# Shaping a nanobody interface on heat shock protein 15

Heat shock protein 15 is a small bacterial RNA-binding protein, here from Pseudomonadota. The site in question spans several strands, nearby loops and helical segments, mixing charged side chains with exposed backbone and nonpolar patches.

The target sequence, possibly one domain of the protein: MSDSVRLDKWLWAARFFKTRQLAKKAVEGGKVHYDGARAKTSKLVEMDALIRVPQGFDVFEVRVTGISGQRRGAPEARKLYAETPESIERREREVEARRLSQQVMQHPLKRPDKKQRREIKNFQRNQGE

The starting nanobody: EVQLVESGGGVVQPGGSLRLSCAASGFTVSDAAMYWYRQAAGIERELIASINYNGRTNYVDSVKGRFTISRDNSENTMYLQMNSLRAEDTGLYYCAASVASSSGRSHGGSDQYWGQGTLVTVSS

This is the structural model for those sequences.
Amino acid sequence: MSDSVRLDKWLWAARFFKTRQLAKKAVEGGKVHYDGARAKTSKLVEMDALIRVPQGFDVFEVRVTGISGQRRGAPEARKLYAETPESIERREREVEARRLSQQVMQHPLKRPDKKQRREIKNFQRNQGE
Amino acid sequence: EVQLVESGGGVVQPGGSLRLSCAASGFTVSDAAMYWYRQAAGIERELIASINYNGRTNYVDSVKGRFTISRDNSENTMYLQMNSLRAEDTGLYYCAASVASSSGRSHGGSDQYWGQGTLVTVSS
Repeated sequence: MSDSVRLDKWLWAARFFKTRQLAKKAVEGGKVHYDGARAKTSKLVEMDALIRVPQGFDVFEVRVTGISGQRRGAPEARKLYAETPESIERREREVEARRLSQQVMQHPLKRPDKKQRREIKNFQRNQGE
Repeated sequence: EVQLVESGGGVVQPGGSLRLSCAASGFTVSDAAMYWYRQAAGIERELIASINYNGRTNYVDSVKGRFTISRDNSENTMYLQMNSLRAEDTGLYYCAASVASSSGRSHGGSDQYWGQGTLVTVSS
């Protein structure tokens, strides 16, 4: 059985990082968690392991569903893991929070028309009185 | 559009058996991680069984040996065979699926879909 794969190689094979060196740096930098703890650089990936990995603004938590050190196309790479329901729910809440924040920023960032500016001033004046 | 429709719930005596079905549309069951959850009155929904697209299954200890998750790709349906049912198994049973997202925001992300639930009552 030759299914032992280092965490950095697995992360690269699963396409979480574009290069193995980036994956290695993320593991060594403590950014990747394995079964709830910061991953050791020597960690070998096990089936059903829980891996938490940063991806840009998101943090993904996935269960290992396949072990491979070969980097194939995206459809094959997606077979190596399954995102947990908890990770999906957290990311959906974070997306909604960012969307609501953008709605607030849109109002103050867009130049309000004359009526809107008057309404804002009246509201602020009433609150500050 | 992704839909999950549960069926097969009902009233059964302790020691009895039921088979729950989760008919899926909008994705192929072998291309998703799929789950059974149950929710007893007054508590949070709990994961009880899972099957990944490689066919690997996992169960919580309270149902191991009594419940079997499976799928039929020709019917695009997931099942939960429940044997040796106990009063504590009473609750709403939900199927769920984590389907790989095609969103450009996420390389490794999935979307979660839920059925409406089917009620299982174990009583004498």

All structures and binding outcomes here are computer predictions, not measurements. Numbering is sequential along each chain, and residues belong to the nanobody unless marked as the target's.

Initially, Y35 in CDR1 rests against target P85, CDR2 covers target M47, D48, T65 and K79, and the CDR3 backbone hydrogen-bonds to target R78, E83 and R91. Each mutant is built on, and compared with, the best design so far, called the reference.

## CDR3 and its neighbouring loops

What does S98T/G108T/S110R do in CDR3? Predicted binding is reduced, and the mutant cannot be placed reliably. In the reference, the S110 backbone bonds to target E83 and R91, while S98 and G108 only graze the surface. Bulkier residues may crowd this close approach.

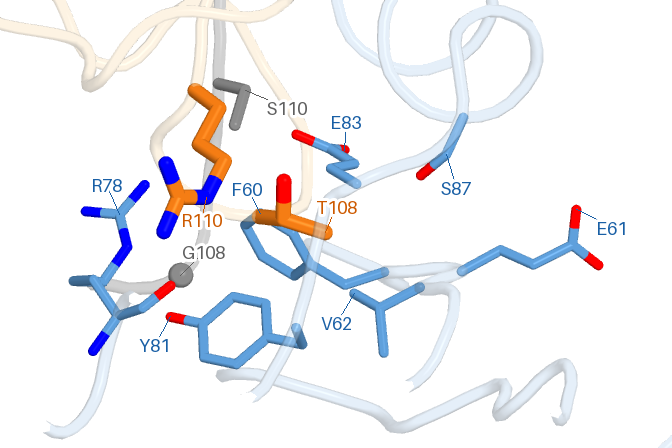
S110R and G108T overlaid on the reference pose near target F60, R78 and E83, with old side chains gray, new ones orange and target residues blue. Throughout, dashed lines are the polar contacts of just the one model drawn; the text goes by what most predictions agree on, which may be fewer bonds.

How about S101P alone, also in CDR3? It scores below the reference, with an uncertain pose. Serine only brushes target R78, so contacts explain little, though proline may restrict the loop's shape.

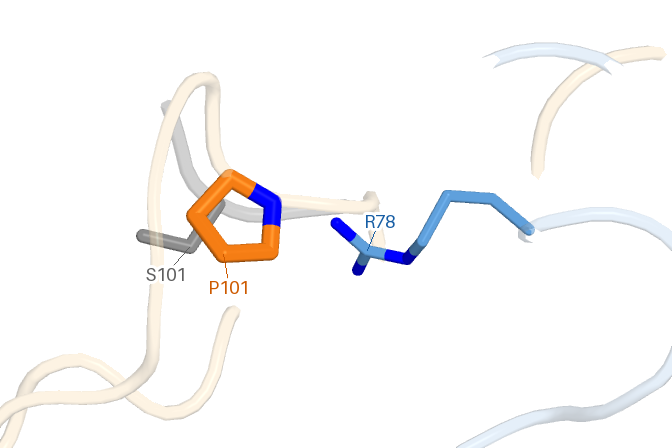
S101P overlaid on the reference pose beside target R78.

What happens with A33I/R56I/G108L, a mutation in each CDR? The modelled interface deteriorates, and no clear pose emerges. Isoleucine cannot keep R56's salt bridge to target D48, a plausible cost, although enlarging the lightly touching A33 and G108 could also matter.

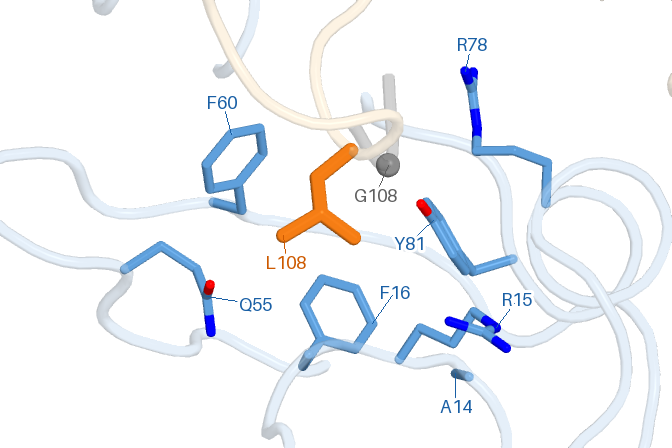
G108L among target R15, F16, F60 and Y81.

How does N58S/H107R/G108R fare across CDR2 and CDR3? Predicted binding is improved, and this becomes the reference. The pose shifts, and S58 loses asparagine's hydrogen bond to target D48, while the R107 backbone bonds to target R78.

Where glycine made only glancing contact, R108 lies against target R15, F16, Q55 and F60. It hydrogen-bonds to the backbone of target R15, and its own backbone bonds to target Y81. Arginine's long stem and polar tip seem suited to this partly aromatic patch, though its contribution is not isolated.

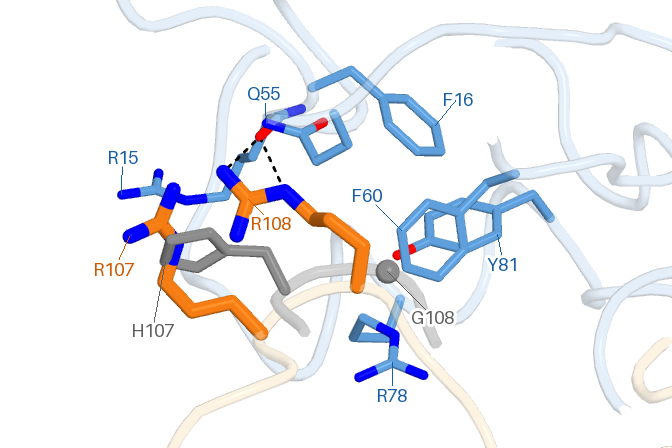
G108R and H107R with target R15, F16, Q55, F60, R78 and Y81.

What follows from A100K/R107Q/S110K in CDR3? The mutant scores far below the reference and has no dependable pose. S110 now bonds to target R78 as well as E83 and R91, and sits against target I88. Lysine may not fit there, and K100 could repel target R78.

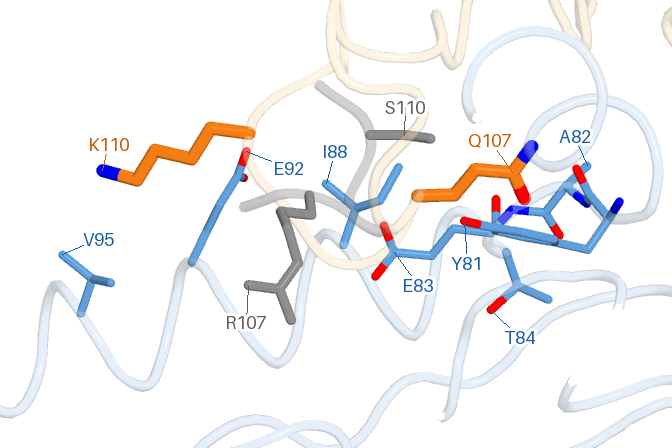
S110K and R107Q overlaid on the reference pose near target E83, I88 and E92.

## CDR1, CDR2 and the flanks of CDR3

Does D31T/Y35F/S98N, in CDR1 and at the base of CDR3, matter? Predicted binding drops sharply, leaving the pose unresolved. In the reference, D31 has no stable contact, Y35 meets target P85, and S98 skims target E83 and I88. Phenylalanine keeps the ring, so the contacts offer no clear explanation.

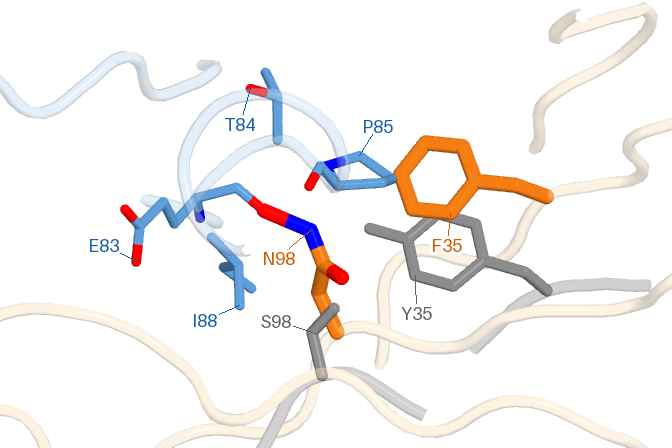
S98N and Y35F near target E83, P85 and I88.

And A100W/R108D/S110Q in CDR3? The modelled interface deteriorates badly, with no reliable placement. Aspartate is probably too short to cover target F16 and F60 as R108 does, while the other mutations add bulk near target R78.

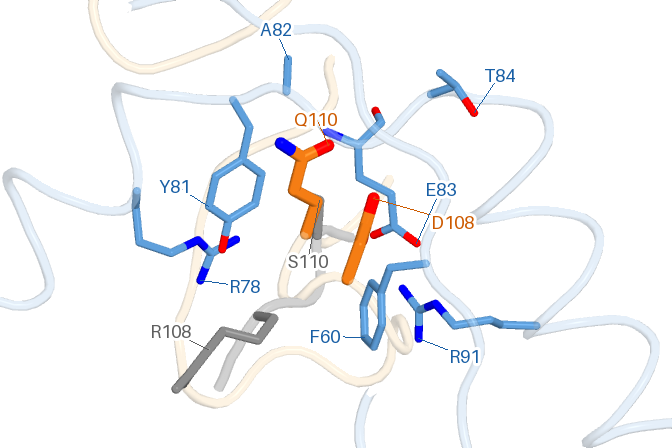
R108D and S110Q overlaid on the reference pose near target F60, R78 and E83.

What does N52T do alone in CDR2? It is predicted to weaken binding greatly, and the pose becomes uncertain. N52 lies against target T65. Threonine branches close to the backbone, which may distort that fit or the loop itself.

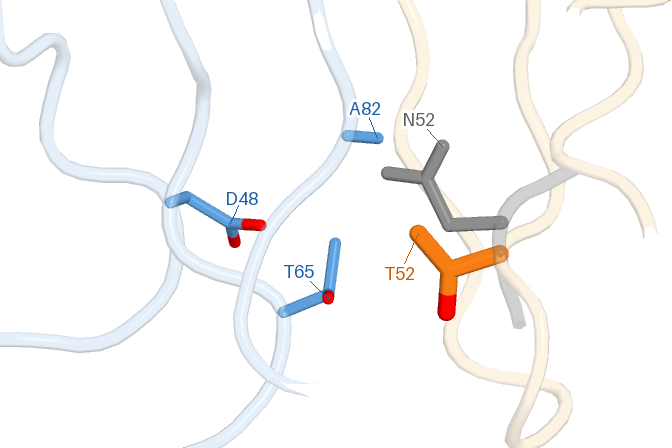
N52T beside target D48, T65 and A82.

Where does the CDR3 mutant A100L/S101P/Q112A land? Predicted binding is essentially unchanged, so the reference stays. L100 meets target R78 more fully, P101 still grazes it, and A112 retains contact with target P85 and I88. Elsewhere, Y37 reaches target P85, R45 forms a salt bridge with target E89, and S98 bonds to the backbone of target E83. These gains may offset a cost from proline.

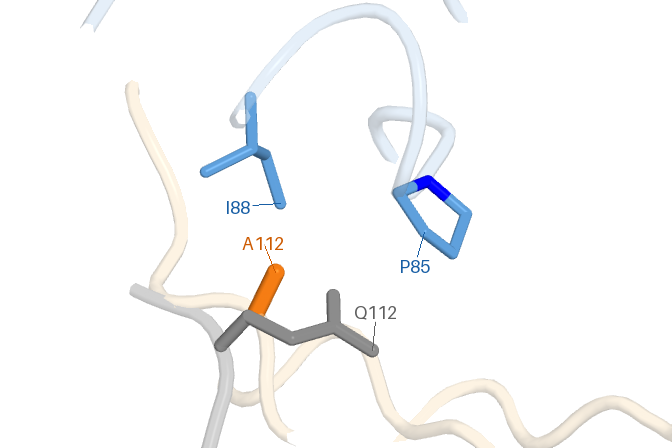
Q112A beside target P85 and I88.

What about N52M/Y53Q/R105S, in CDR2 and CDR3? The modelled interface improves, and all three mutations carry forward. M52 keeps the contact with target T65, its flexible chain perhaps fitting where threonine's branch does not. Y53 lay against target T65, K79 and A82, whereas Q53 hydrogen-bonds to the backbone of target Y81.

Position 105 has no lasting contact either way, making CDR2 the likelier source of the gain. N54 also settles against target T65, while D111 ends up near the similarly negative target E92.

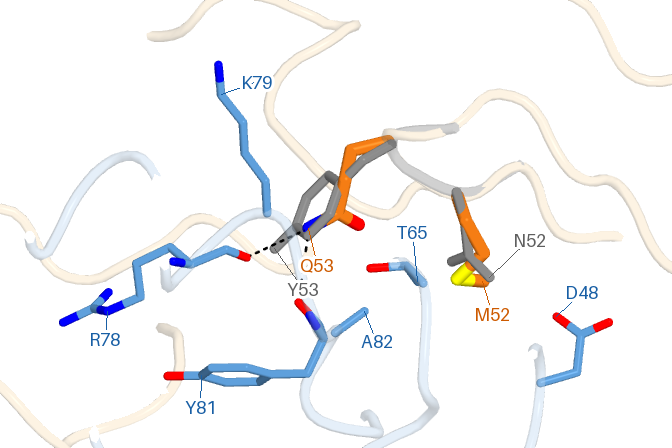
Y53Q and N52M with target T65, K79, Y81 and A82.

## The middle of CDR3

Does S106K make a difference? It scores about level with the reference and is not kept. Neither residue engages the target steadily, and R108 loses a backbone bond to target R78 without evident cost.

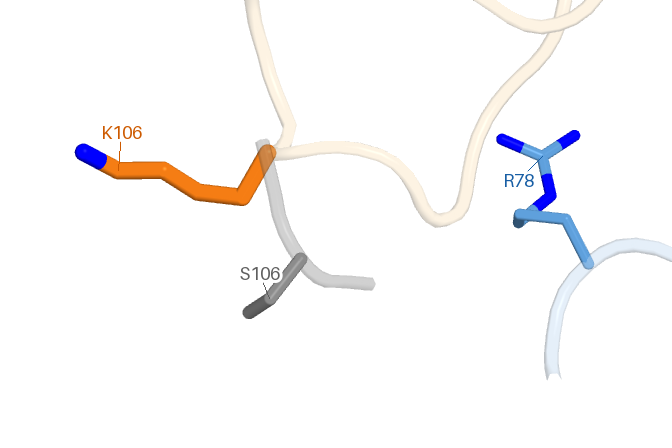
S106K with target R78.

What comes of R56N/R107I/S110T? Predicted binding is greatly reduced, and no convincing pose remains. R107 has no steady contact in this reference, so likelier causes are losing R56's salt bridge to target D48 and adding a branch where S110 bonds to target E83 and R91.

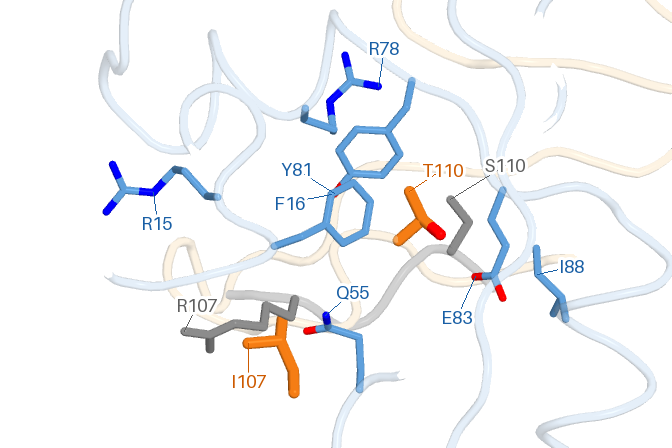
R107I and S110T near target F16, R78, E83 and I88.

How does G109M compare? It scores far below the reference. Methionine keeps glycine's backbone bond to target R78 and adds packing against target F60 and R91, but neighbouring R108 loses its backbone bond to target R78. The loop may need glycine's flexibility more than extra contact.

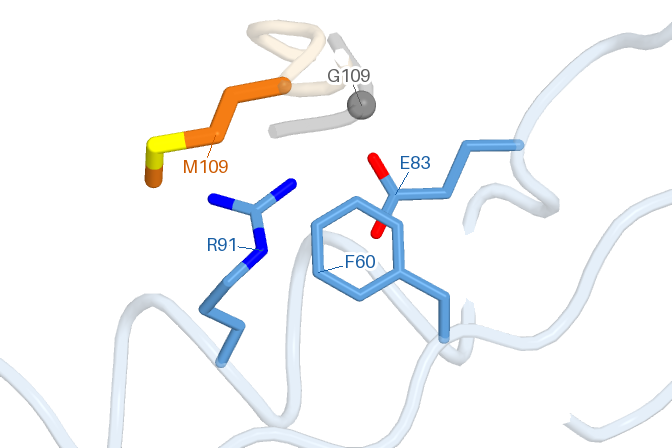
G109M with target F60, E83 and R91.

What is the effect of R107I/S110T/Q112A? The modelled interface deteriorates severely. The pose moves, and T110 loses serine's backbone bonds, only skimming target I88 and E92. Q53 and N54 also lose their bonds to the target backbone. Fresh contacts, including I107 with target R91, A112 with target P85 and Y37 with target E86, apparently cannot compensate.

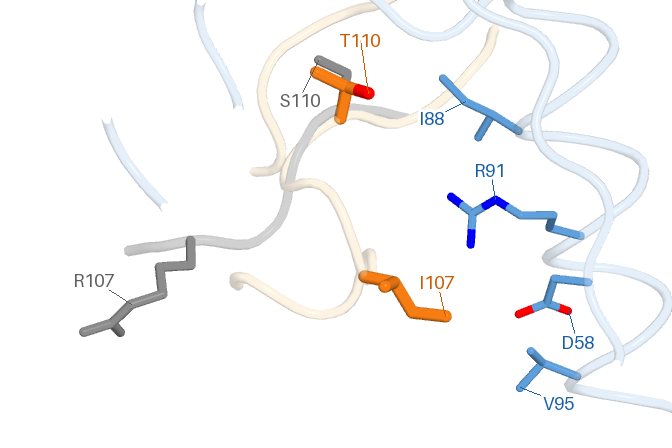
R107I and S110T near target I88, R91 and V95, with the old binder overlaid on the new pose.

## The target helix and the CDR2 patch

What does Y35N do in CDR1? It is predicted to weaken binding substantially, with no trustworthy pose. Aromatic rings pack well against proline, and the small, polar asparagine probably cannot replace tyrosine on target P85.

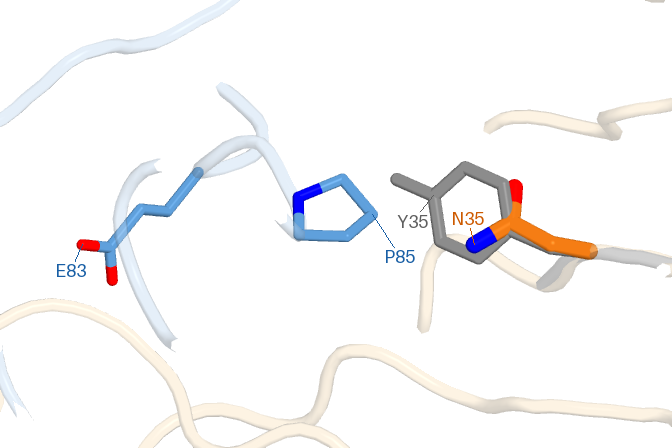
Y35N overlaid on the reference pose near target E83 and P85.

How does the CDR3 charge reversal D111K turn out? Predicted binding is improved, making this the reference. Aspartate sat near the negative target E92, while lysine only lightly touches target I88 and E92. With no salt bridge evident, relief of repulsion is the likely explanation.

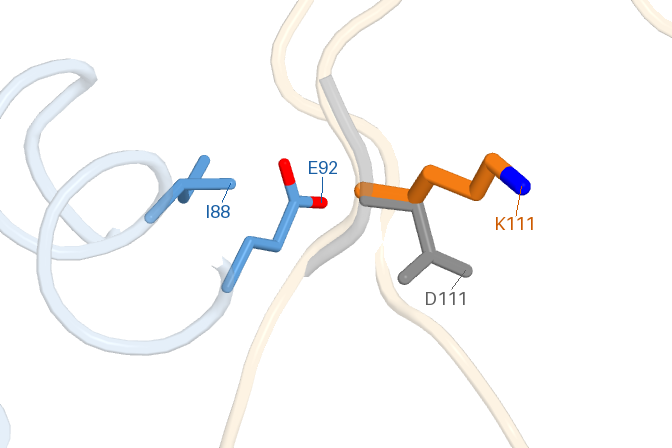
D111K beside target I88 and E92.

What happens with Q112A alone, next along the loop? It scores below the reference. Alanine still meets target P85 and I88, and Y37 gains contact with target P85 and E86. However, Q53 and R108 lose hydrogen bonds to target Y81, and N54 loses packing on target T65. Glutamine may help align the wider interface.

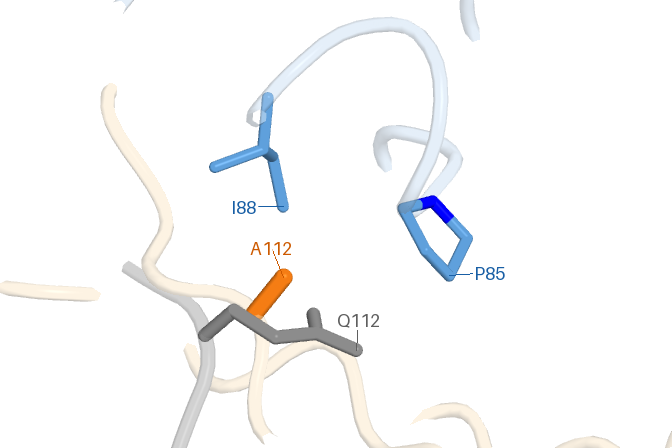
Q112A with target P85 and I88.

And Q53F/R56N/A100L, in CDR2 and CDR3? Predicted binding falls steeply. F53 rests against target T65 and K79 but lacks glutamine's bond to target Y81. N56 gives up the salt bridge to target D48, L100 merely brushes target R78, and S110 loses its bond to that residue. The lost polar contacts probably outweigh any new packing.

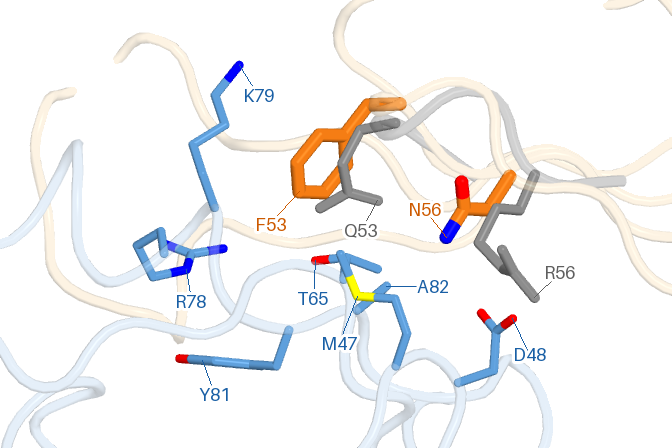
Q53F and R56N with target M47, D48, T65, K79 and Y81.

## What this target wants

The best design carries N52M/Y53Q/N58S/R105S/H107R/G108R/D111K. It scores far above the start, with moderate confidence in its modelled interface.

Its sequence: EVQLVESGGGVVQPGGSLRLSCAASGFTVSDAAMYWYRQAAGIERELIASIMQNGRTSYVDSVKGRFTISRDNSENTMYLQMNSLRAEDTGLYYCAASVASSSGSSRRGSKQYWGQGTLVTVSS

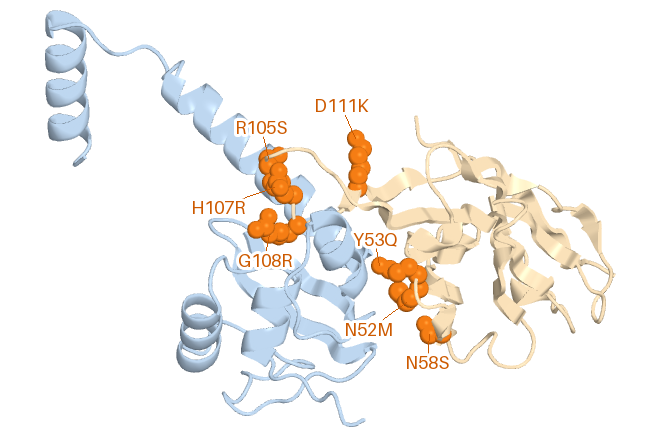
The final complex, with the target pale blue, the nanobody pale orange and mutated side chains as orange spheres.

The predictions favor a CDR3 whose backbone, from 107 to 110, hydrogen-bonds to target R78, Y81, E83 and R91. They favor a long arginine at 108 across target F16 and F60, glycine at 109 and a small serine at 110. Every mutant replacing S110 scores lower, although each also carries other mutations.

Along the target helix, the preferred residues are tyrosine at 35 against target P85, glutamine at 112 against target P85 and I88, and lysine over aspartate at 111 near target E92. In CDR2, the favored combination is an unbranched M52 on target T65, polar Q53 and N54 bonding to the target backbone, and positive R56 paired with target D48.

The predictions argue against threonine at 52, asparagine at 35, bulk at 109 or 110, negative charge near target E92, and extra packing gained at the expense of these hydrogen bonds.